# Substitutions in an antibody against CopZ

Target, the copper chaperone CopZ from Actinomycetes: MAANEYQVTGMTCGHCEMSVREEVSEVPGVEEIQVSAQTGKLVVSGSGDIDEAKVLAAVEEAGYTAVRARRHHHQRGSRSPSTPTATGAERAPLTARA

Starting antibody Fv: VH: QVQLQESGPGLVKPSETLSLTCTVSGGSISGQFYVWGWIRQPPGKGLEWIGSIGYSGSADYNPSLKSRVTISVDTSKNQFSLKMNSMTAADTAVYYCARAFAIRDDESRPQVDFVMTYWGQGTLVTVSS VL: QSALTQPPSVSGAPGQRVAISCTGSSANIGAGYAVHWYQQLPRTAPKLLIYGNKERMSGVPDRFSGSQSGTSASLVITGLQPEDEADYFCQSFDVSLIAEVFGTGTKVTVL

Structure prediction before any mutation:
């Protein structure tokens, strides 16, 4: 699963993450979303290509601004999960959650 | 913005079947991050989860209601529906549709939780002869 | 019996602190399922306030805070305001019932 990192500005409260998760969840190919208002970091993951322009537009729809983070070094599974990760709903049926 | 709107009859006779439809606007019903739920609230009382359905047609039901409930999805109309058989006075309630968003807390447990992030305005269904 | 129990009511004067408990069990909160909190103003649909035990939704004032410990959770409102008068419900998942469960509900009254 490939991870694509963005830097988001304008998340001045620590509580804006769900709006970003919901808008980014509409972008084709996105399977997991990690976002932190504290650091401004947004990581979107999926098994196929994810259209960067659509991610930027989704963040704008949520009320903020993002740029693709410049990737200097691969950080394996770089996650800043001080907040919950959005994930696929159909992979968690009631009986599997038990 | 995603909006949900319930529609259907406000009055149902005892023993008849309730049919409600939730129309989703401002977003697609075909997303993999959420399921579409029905929740009810008897007047002056608490909330009861009835069931949820994903865009693929896979549904989960509250076991206390499962024998008489069917939830379905019509992706071409951007709608999902509730059918509840054998209505009684105890089923009088406000019925809400909702979008349940799937999240996981990696810090403590990898359990997936569903959070009702958008709700319809609700529709009162009265069961009376 | 409800899987998640809340006090029927709590009250406070403007500016005061109120706390709402959500008492669960090893079948729900104690099994690692998060608690989510909803505010329901009179004659309106519930609105998500806090999710994942402690994460506030956008637009929710920081005077609302959530926490979880053991098999229970708590919603705290500091600096109570007249507009906070509403019903509050917690929500989690119960593995014994195999169902999403809501708490019994708490009416907050501002004196």
């Amino acid at each position: 699963m490939a991870a694509n990192e963005y830097q988001v500005t304008g998340m001045t409260c620590g509580h804006c993450e769900m709006s970003v998760r919901e808008e980014v969840s509409e972008v084709p190919g996105v399977e997991e979303i990690q976002v932190s208002a504290q650091t401004g970091k947004l990581v979107v993951s999926g098994s196929g290509d994810i259209d960067e322009a659509k991610v930027l537009a989704a963040v704008e729809e949520a009320g903020y601004t993002a740029v693709r983070a410049r990737r200097h070094h691969h950080q394996r599974g770089s996650r800043s999960p001080s907040t919950p990760t959005a994930t696929g709903a159909e992979r968690a049926p009631l009986t599997a959650r038990a | 913005q995603v909006q949900l709107q319930e529609s259907g009859p406000g009055l149902v006779k005892p023993s008849e079947t309730l049919s409600l439809t939730c129309t989703v606007s401002g977003g697609s019903i075909s997303g993999q991050f959420y399921v579409w739920g029905w929740i009810r609230q008897p007047p002056g009382k608490g909330l009861e989860w009835i069931g949820s359905i994903g865009y693929s047609g896979s549904a989960d039901y509250n076991p206390s209601l499962k024998s008489r409930v069917t939830i379905s999805v019509d992706t071409s109309k951007n709608q999902f529906s509730l059918k509840m058989n054998s209505m009684t006075a105890a089923d009088t309630a406000v019925y809400y549709c909702a979008r349940a968003f799937a999240i996981r807390d990696d810090e403590s447990r990898p359990q997936v939780d569903f959070v009702m992030t958008y709700w319809g305005q609700g529709t009162l269904v009265t069961v009376s002869s | 019996q409800s899987a998640l129990t809340q006090p029927p009511s709590v009250s406070g004067a403007p500016g005061q602190r109120v706390a709402i408990s959500c008492t669960g069990s090893s079948a729900n909160i104690g099994a690692g399922y998060a608690v989510h909190w909803y505010q329901q103003l009179p004659r309106t649909a519930p609105k998500l306030l806090i999710y994942g035990n402690k994460e506030r939704m956008s637009g929710v004032p920081d005077r609302f805070s959530g926490s979880q410990s053991g098999t229970s959770a708590s919603l705290v409102i500091t600096g109570l305001q007249p507009e906070d008068e509403a019903d509050y419900f917690c929500q989690s998942f119960d593995v014994s019932l195999i169902a999403e469960v809501f708490g019994t509900g708490t009416k907050v009254t501002v004196l």

The site spans a CopZ helix (E17 to E26), a neighbouring strand (E31 to I33) and the C-terminal stretch from T83 to A98. Antibody residues are marked HC (heavy chain) or LC (light chain), and unmarked residues belong to CopZ. Numbering runs sequentially along each chain.

All structures and outcomes here are computed predictions, with nothing measured at the bench. Each mutant is built on and compared with the reference, the best design so far.

## 1. HC S56D + LC Y51L

Problem: What follows from changing CDR-H2 and the LC framework together?

Solution: The modelled interface deteriorates sharply, and no reliable pose emerges. In the reference, HC S56 hydrogen-bonds to E90, while LC Y51 packs against M18, R21 and P84 and hydrogen-bonds to R21. Aspartate may repel E90, and leucine lacks the ring and hydroxyl; either could be responsible.

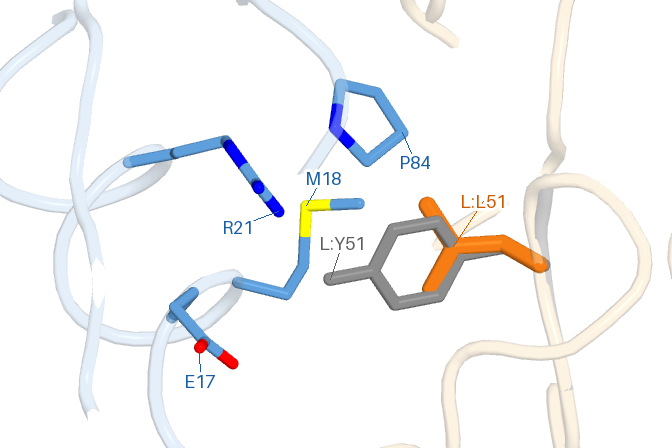
LC Y51L overlaid on the reference pose near E17, M18, R21 and P84, with the old side chain gray, the new one orange and target residues blue. Dashes in these pictures mark polar contacts in a single prediction; only those that persist from model to model count as bonds in the text.

## 2. HC F33A

Problem: How does alanine fare at this CDR-H1 position?

Solution: It is predicted to weaken binding greatly. HC F33 nestles among S25, V30, E31, I33, A86 and T87, bridging helix, strand and C-terminal stretch. A methyl group probably cannot fill that space, and the mutant's placement becomes uncertain.

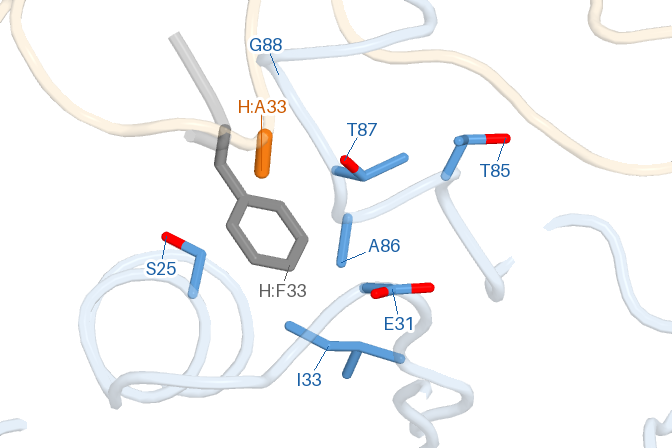
HC F33A with S25, E31, I33, A86 and T87.

## 3. HC F101L + LC V95S

Problem: What do these substitutions in CDR-H3 and CDR-L3 do?

Solution: Together they make the modelled interface much worse, leaving no dependable pose. HC F101 lies against M18, R21, E22, S25 and A86, and LC V95 against A98. Both substitutions reduce nonpolar surface, a plausible cost that cannot be assigned to either alone.

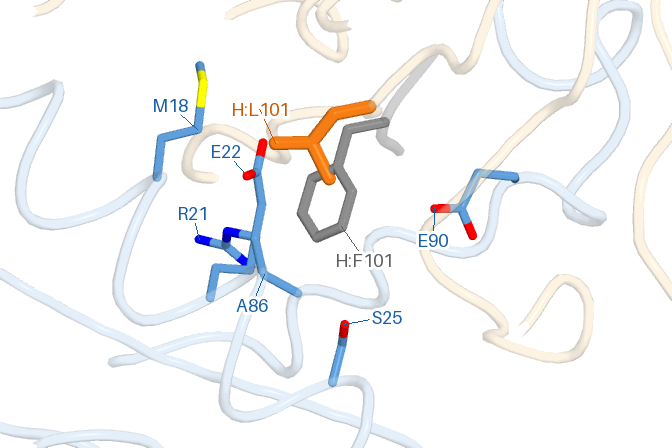
HC F101L with M18, R21, E22, S25 and A86.

## 4. HC F114Y

Problem: What is the effect of adding a hydroxyl to this CDR-H3 ring?

Solution: The modelled interface deteriorates. HC F114 packs against A89 and R97, where an extra hydroxyl may crowd its neighbours or be buried without a partner. The mutant's pose is too uncertain to tell.

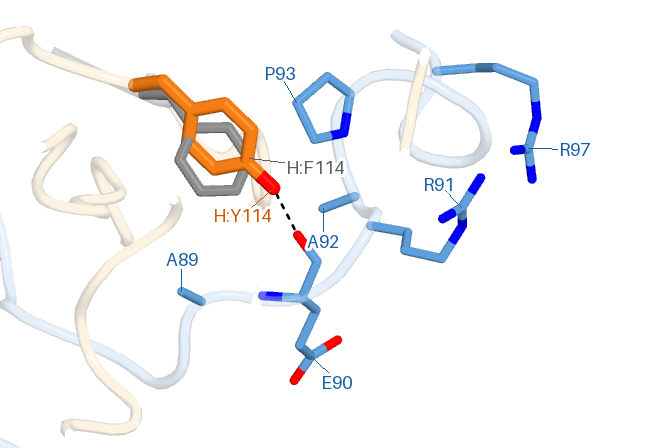
HC F114Y with A89, A92, P93 and R97.

## 5. HC T117E

Problem: How does glutamate perform near the end of CDR-H3?

Solution: Predicted binding weakens markedly, with no settled pose. HC T117 only grazes E22, so lost contact explains little. A longer side chain may fit poorly here, especially one that brings negative charge toward E22.

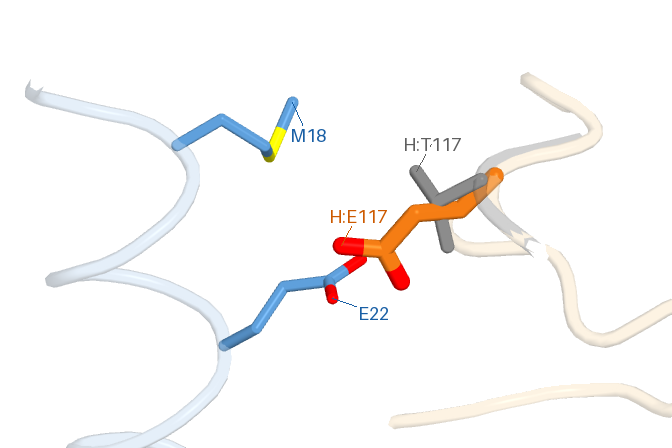
HC T117E overlaid on the reference pose beside M18 and E22.

## 6. HC D106R

Problem: What happens when this CDR-H3 charge is reversed?

Solution: The modelled interface improves, and the mutant becomes the reference. HC D106 hydrogen-bonds to T85, whereas arginine packs against S82 and hydrogen-bonds to its backbone. Its reach probably suits this loop, and the gain comes despite losses elsewhere, including the bond from HC Y118 to E22.

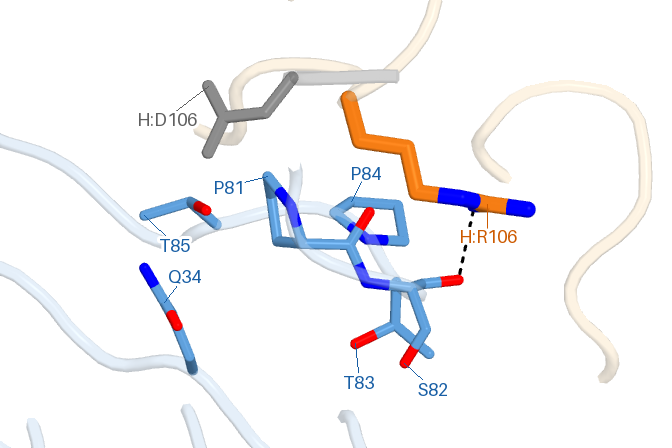
HC D106R with the target loop from P81 to T85.

## 7. HC G54T + HC D113N

Problem: What comes of this pair in CDR-H2 and CDR-H3?

Solution: The pair is predicted to weaken binding severely, and the complex cannot be placed with confidence. HC G54 merely brushes E90, and HC D113 has no consistent target partner. Contacts do not explain the result, though either residue might support its loop's shape.

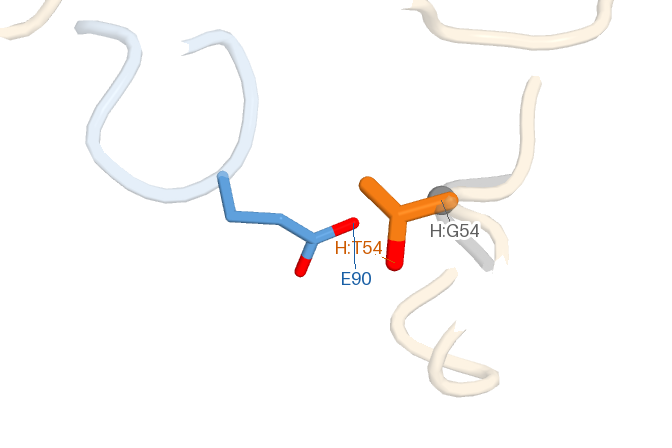
HC G54T overlaid on the reference pose beside E90.

## 8. HC Y34T

Problem: How does one hydroxyl-bearing residue compare with another in CDR-H1?

Solution: With threonine, the modelled interface deteriorates greatly and the pose is unresolved. HC Y34 hydrogen-bonds to S25, E26 and the E22 backbone, and packs against E26. Threonine is probably too short to do the same.

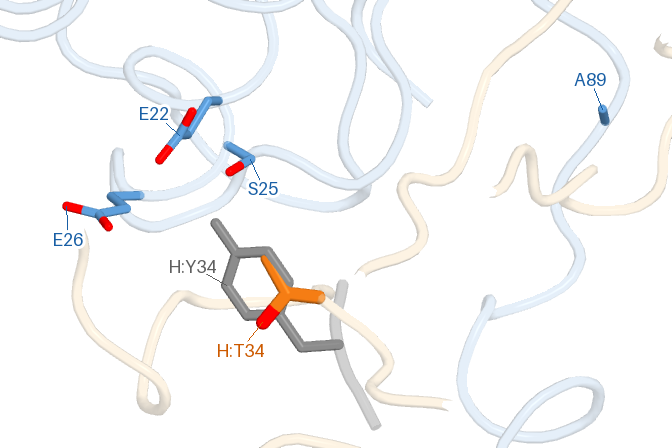
HC Y34T with E22, S25, E26 and A89.

## 9. HC S56E

Problem: What does glutamate alone do at this CDR-H2 site?

Solution: It is predicted to weaken binding, and gives no trustworthy pose. HC S56 hydrogen-bonds to E90. The likely cost is replacing a compact hydrogen-bond donor with a larger group, here one that also shares the charge of E90.

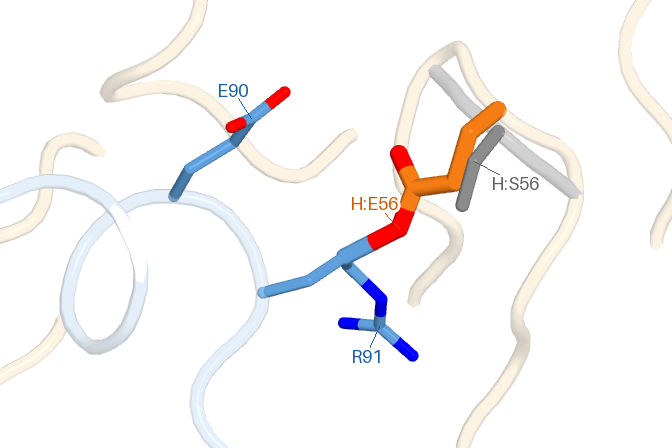
HC S56E with E90 and R91.

## 10. HC D60L

Problem: How does a nonpolar residue fare at this CDR-H2 position?

Solution: The modelled interface suffers badly, with no clear placement. HC D60 rests against L94, which might seem a natural partner for leucine. The contact does not explain the loss; aspartate may supply polar interactions that leucine cannot.

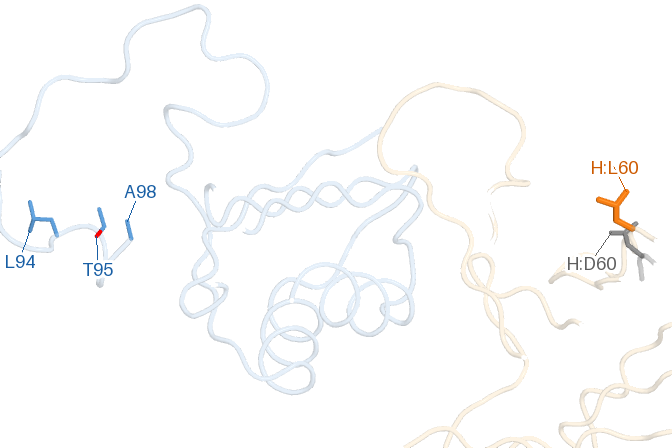
HC D60L with L94, T95 and A98.

## 11. LC G52L

Problem: What results from giving this CDR-L2 glycine a side chain?

Solution: The substitution is predicted to strengthen binding greatly, and it is carried forward. Glycine has no stable target contact, but leucine packs against P84, which LC E55 stops touching. HC I103 also gains packing with R21 and A86. Covering the nonpolar proline ring probably helps, and outweighs a new approach of HC E107 to the like-charged E32.

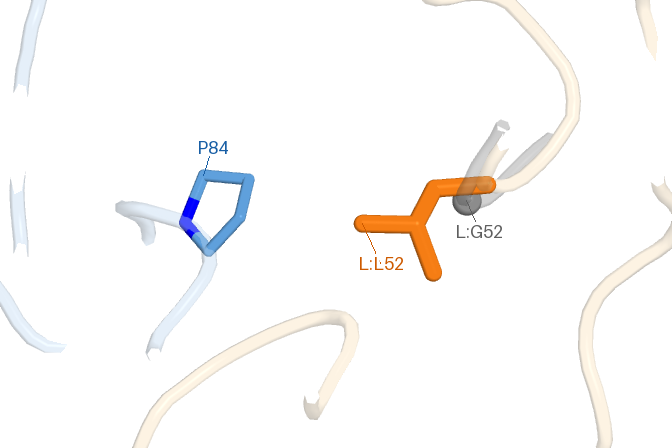
LC G52L beside P84.

## 12. HC D60Y + HC R99S

Problem: What happens when CDR-H2 and CDR-H3 each give up a charge?

Solution: A large deterioration of the modelled interface follows, without a credible pose. In the current reference, HC D60 packs against L94 and hydrogen-bonds to its backbone, while HC R99 forms a salt bridge with E22. Serine cannot make that bridge, and tyrosine, like leucine, lacks the carboxylate. Their separate effects are unknown.

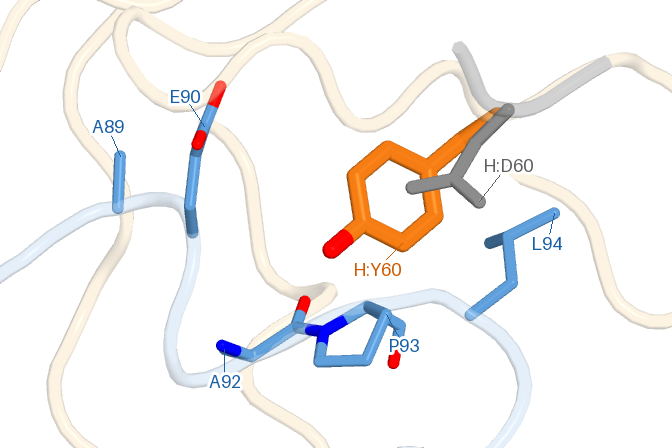
HC D60Y overlaid on the reference pose near E90, A92, P93 and L94.

## 13. LC E55S + LC I98L

Problem: How do these CDR-L2 and CDR-L3 substitutions perform?

Solution: The modelled interface improves, and both join the reference. LC E55 sits near the like-charged E17, while serine makes no lasting contact. LC L98 keeps the isoleucine's packing with A98 but loses L94. Elsewhere, HC E107 and HC S108 gain hydrogen bonds to the backbones of T83 and P81, respectively. Relief of repulsion is plausible, but neither substitution is tested alone.

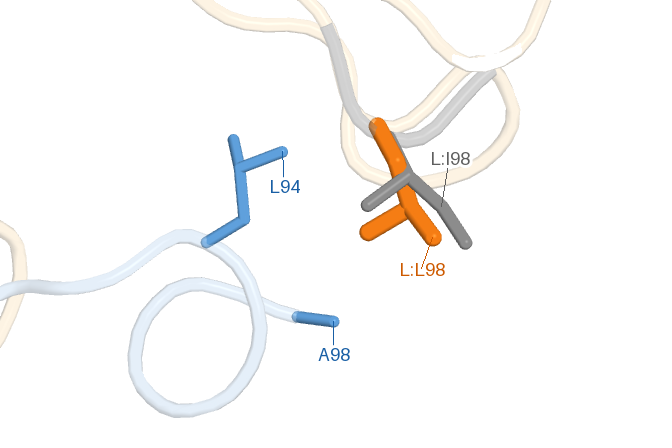
LC I98L with L94 and A98.

## 14. HC S56N + HC V112T

Problem: What do these modest changes in CDR-H2 and CDR-H3 produce?

Solution: Predicted binding weakens substantially. HC N56 loses the serine's hydrogen bonds to E90 and scarcely reaches it. HC T112 keeps the valine's contacts with A92 and R97 but loses T87. HC E107 also loses contacts with Q34, R79 and T83, despite small additions in CDR-H1. Either substitution could contribute.

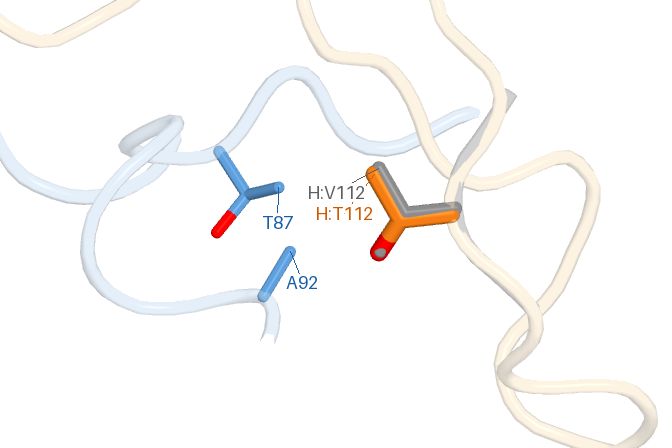
HC V112T with T87 and A92.

## 15. HC T117N

Problem: How does asparagine compare with threonine at this CDR-H3 position?

Solution: The modelled interface deteriorates. In the current reference, HC T117 packs against M18 and hydrogen-bonds to E22; asparagine keeps only the bond. HC Y34 and HC F101 lose contacts with E22, though HC Y118 gains one. Threonine's compact, methyl-bearing shape seems to fit better than either asparagine or glutamate.

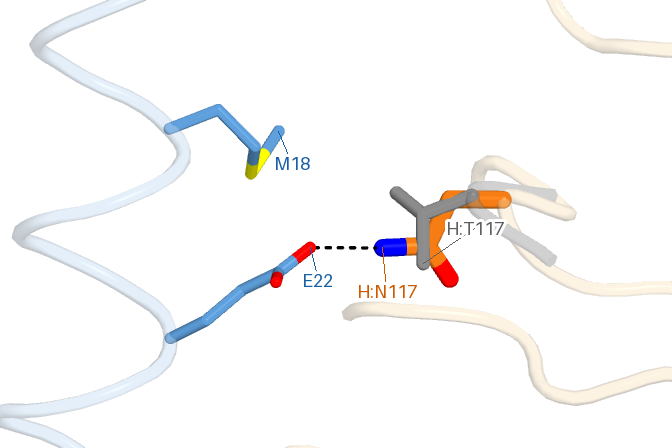
HC T117N with M18 and E22.

## The resulting design

The best design is mutant 13, carrying HC D106R + LC G52L + LC E55S + LC I98L. Its interface is confidently modelled, and it is predicted to bind far more strongly than the start.

Final sequence: VH: QVQLQESGPGLVKPSETLSLTCTVSGGSISGQFYVWGWIRQPPGKGLEWIGSIGYSGSADYNPSLKSRVTISVDTSKNQFSLKMNSMTAADTAVYYCARAFAIRDRESRPQVDFVMTYWGQGTLVTVSS VL: QSALTQPPSVSGAPGQRVAISCTGSSANIGAGYAVHWYQQLPRTAPKLLIYLNKSRMSGVPDRFSGSQSGTSASLVITGLQPEDEADYFCQSFDVSLLAEVFGTGTKVTVL

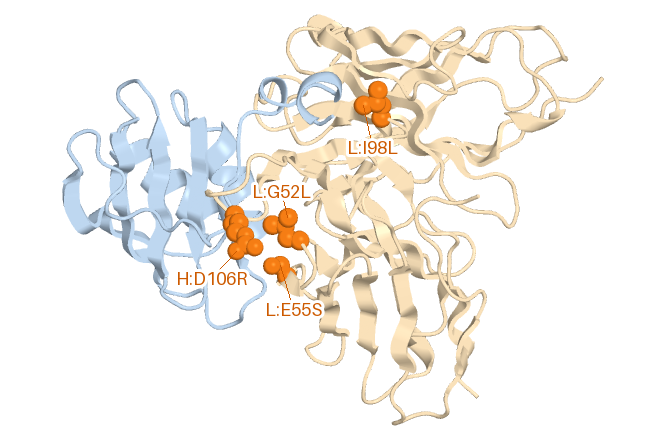
The final complex, with CopZ pale blue, the antibody pale orange and side chains that differ from the start as orange spheres.

## What CopZ wants from a binder

The predictions favor aromatic residues at the core: HC F33 between helix, strand and C-terminal stretch, HC Y34 bonding to the helix, and HC F114 against A89, A92 and R97. HC F101 and LC Y51 cover M18 and R21, although they are changed only in pairs.

Near the target's acids, the predictions favor small hydroxyl residues, HC S56 at E90 and HC T117 at E22, and the modelled salt bridge from HC R99 to E22 remains in place. They also favor aspartate at HC 60 beside L94, leucine at LC 52 against P84 and arginine at HC 106 by S82.

They disfavor shrinking the core aromatics, adding a hydroxyl to HC F114, putting leucine at HC 60, and placing acids beside E22, E90 and possibly E17.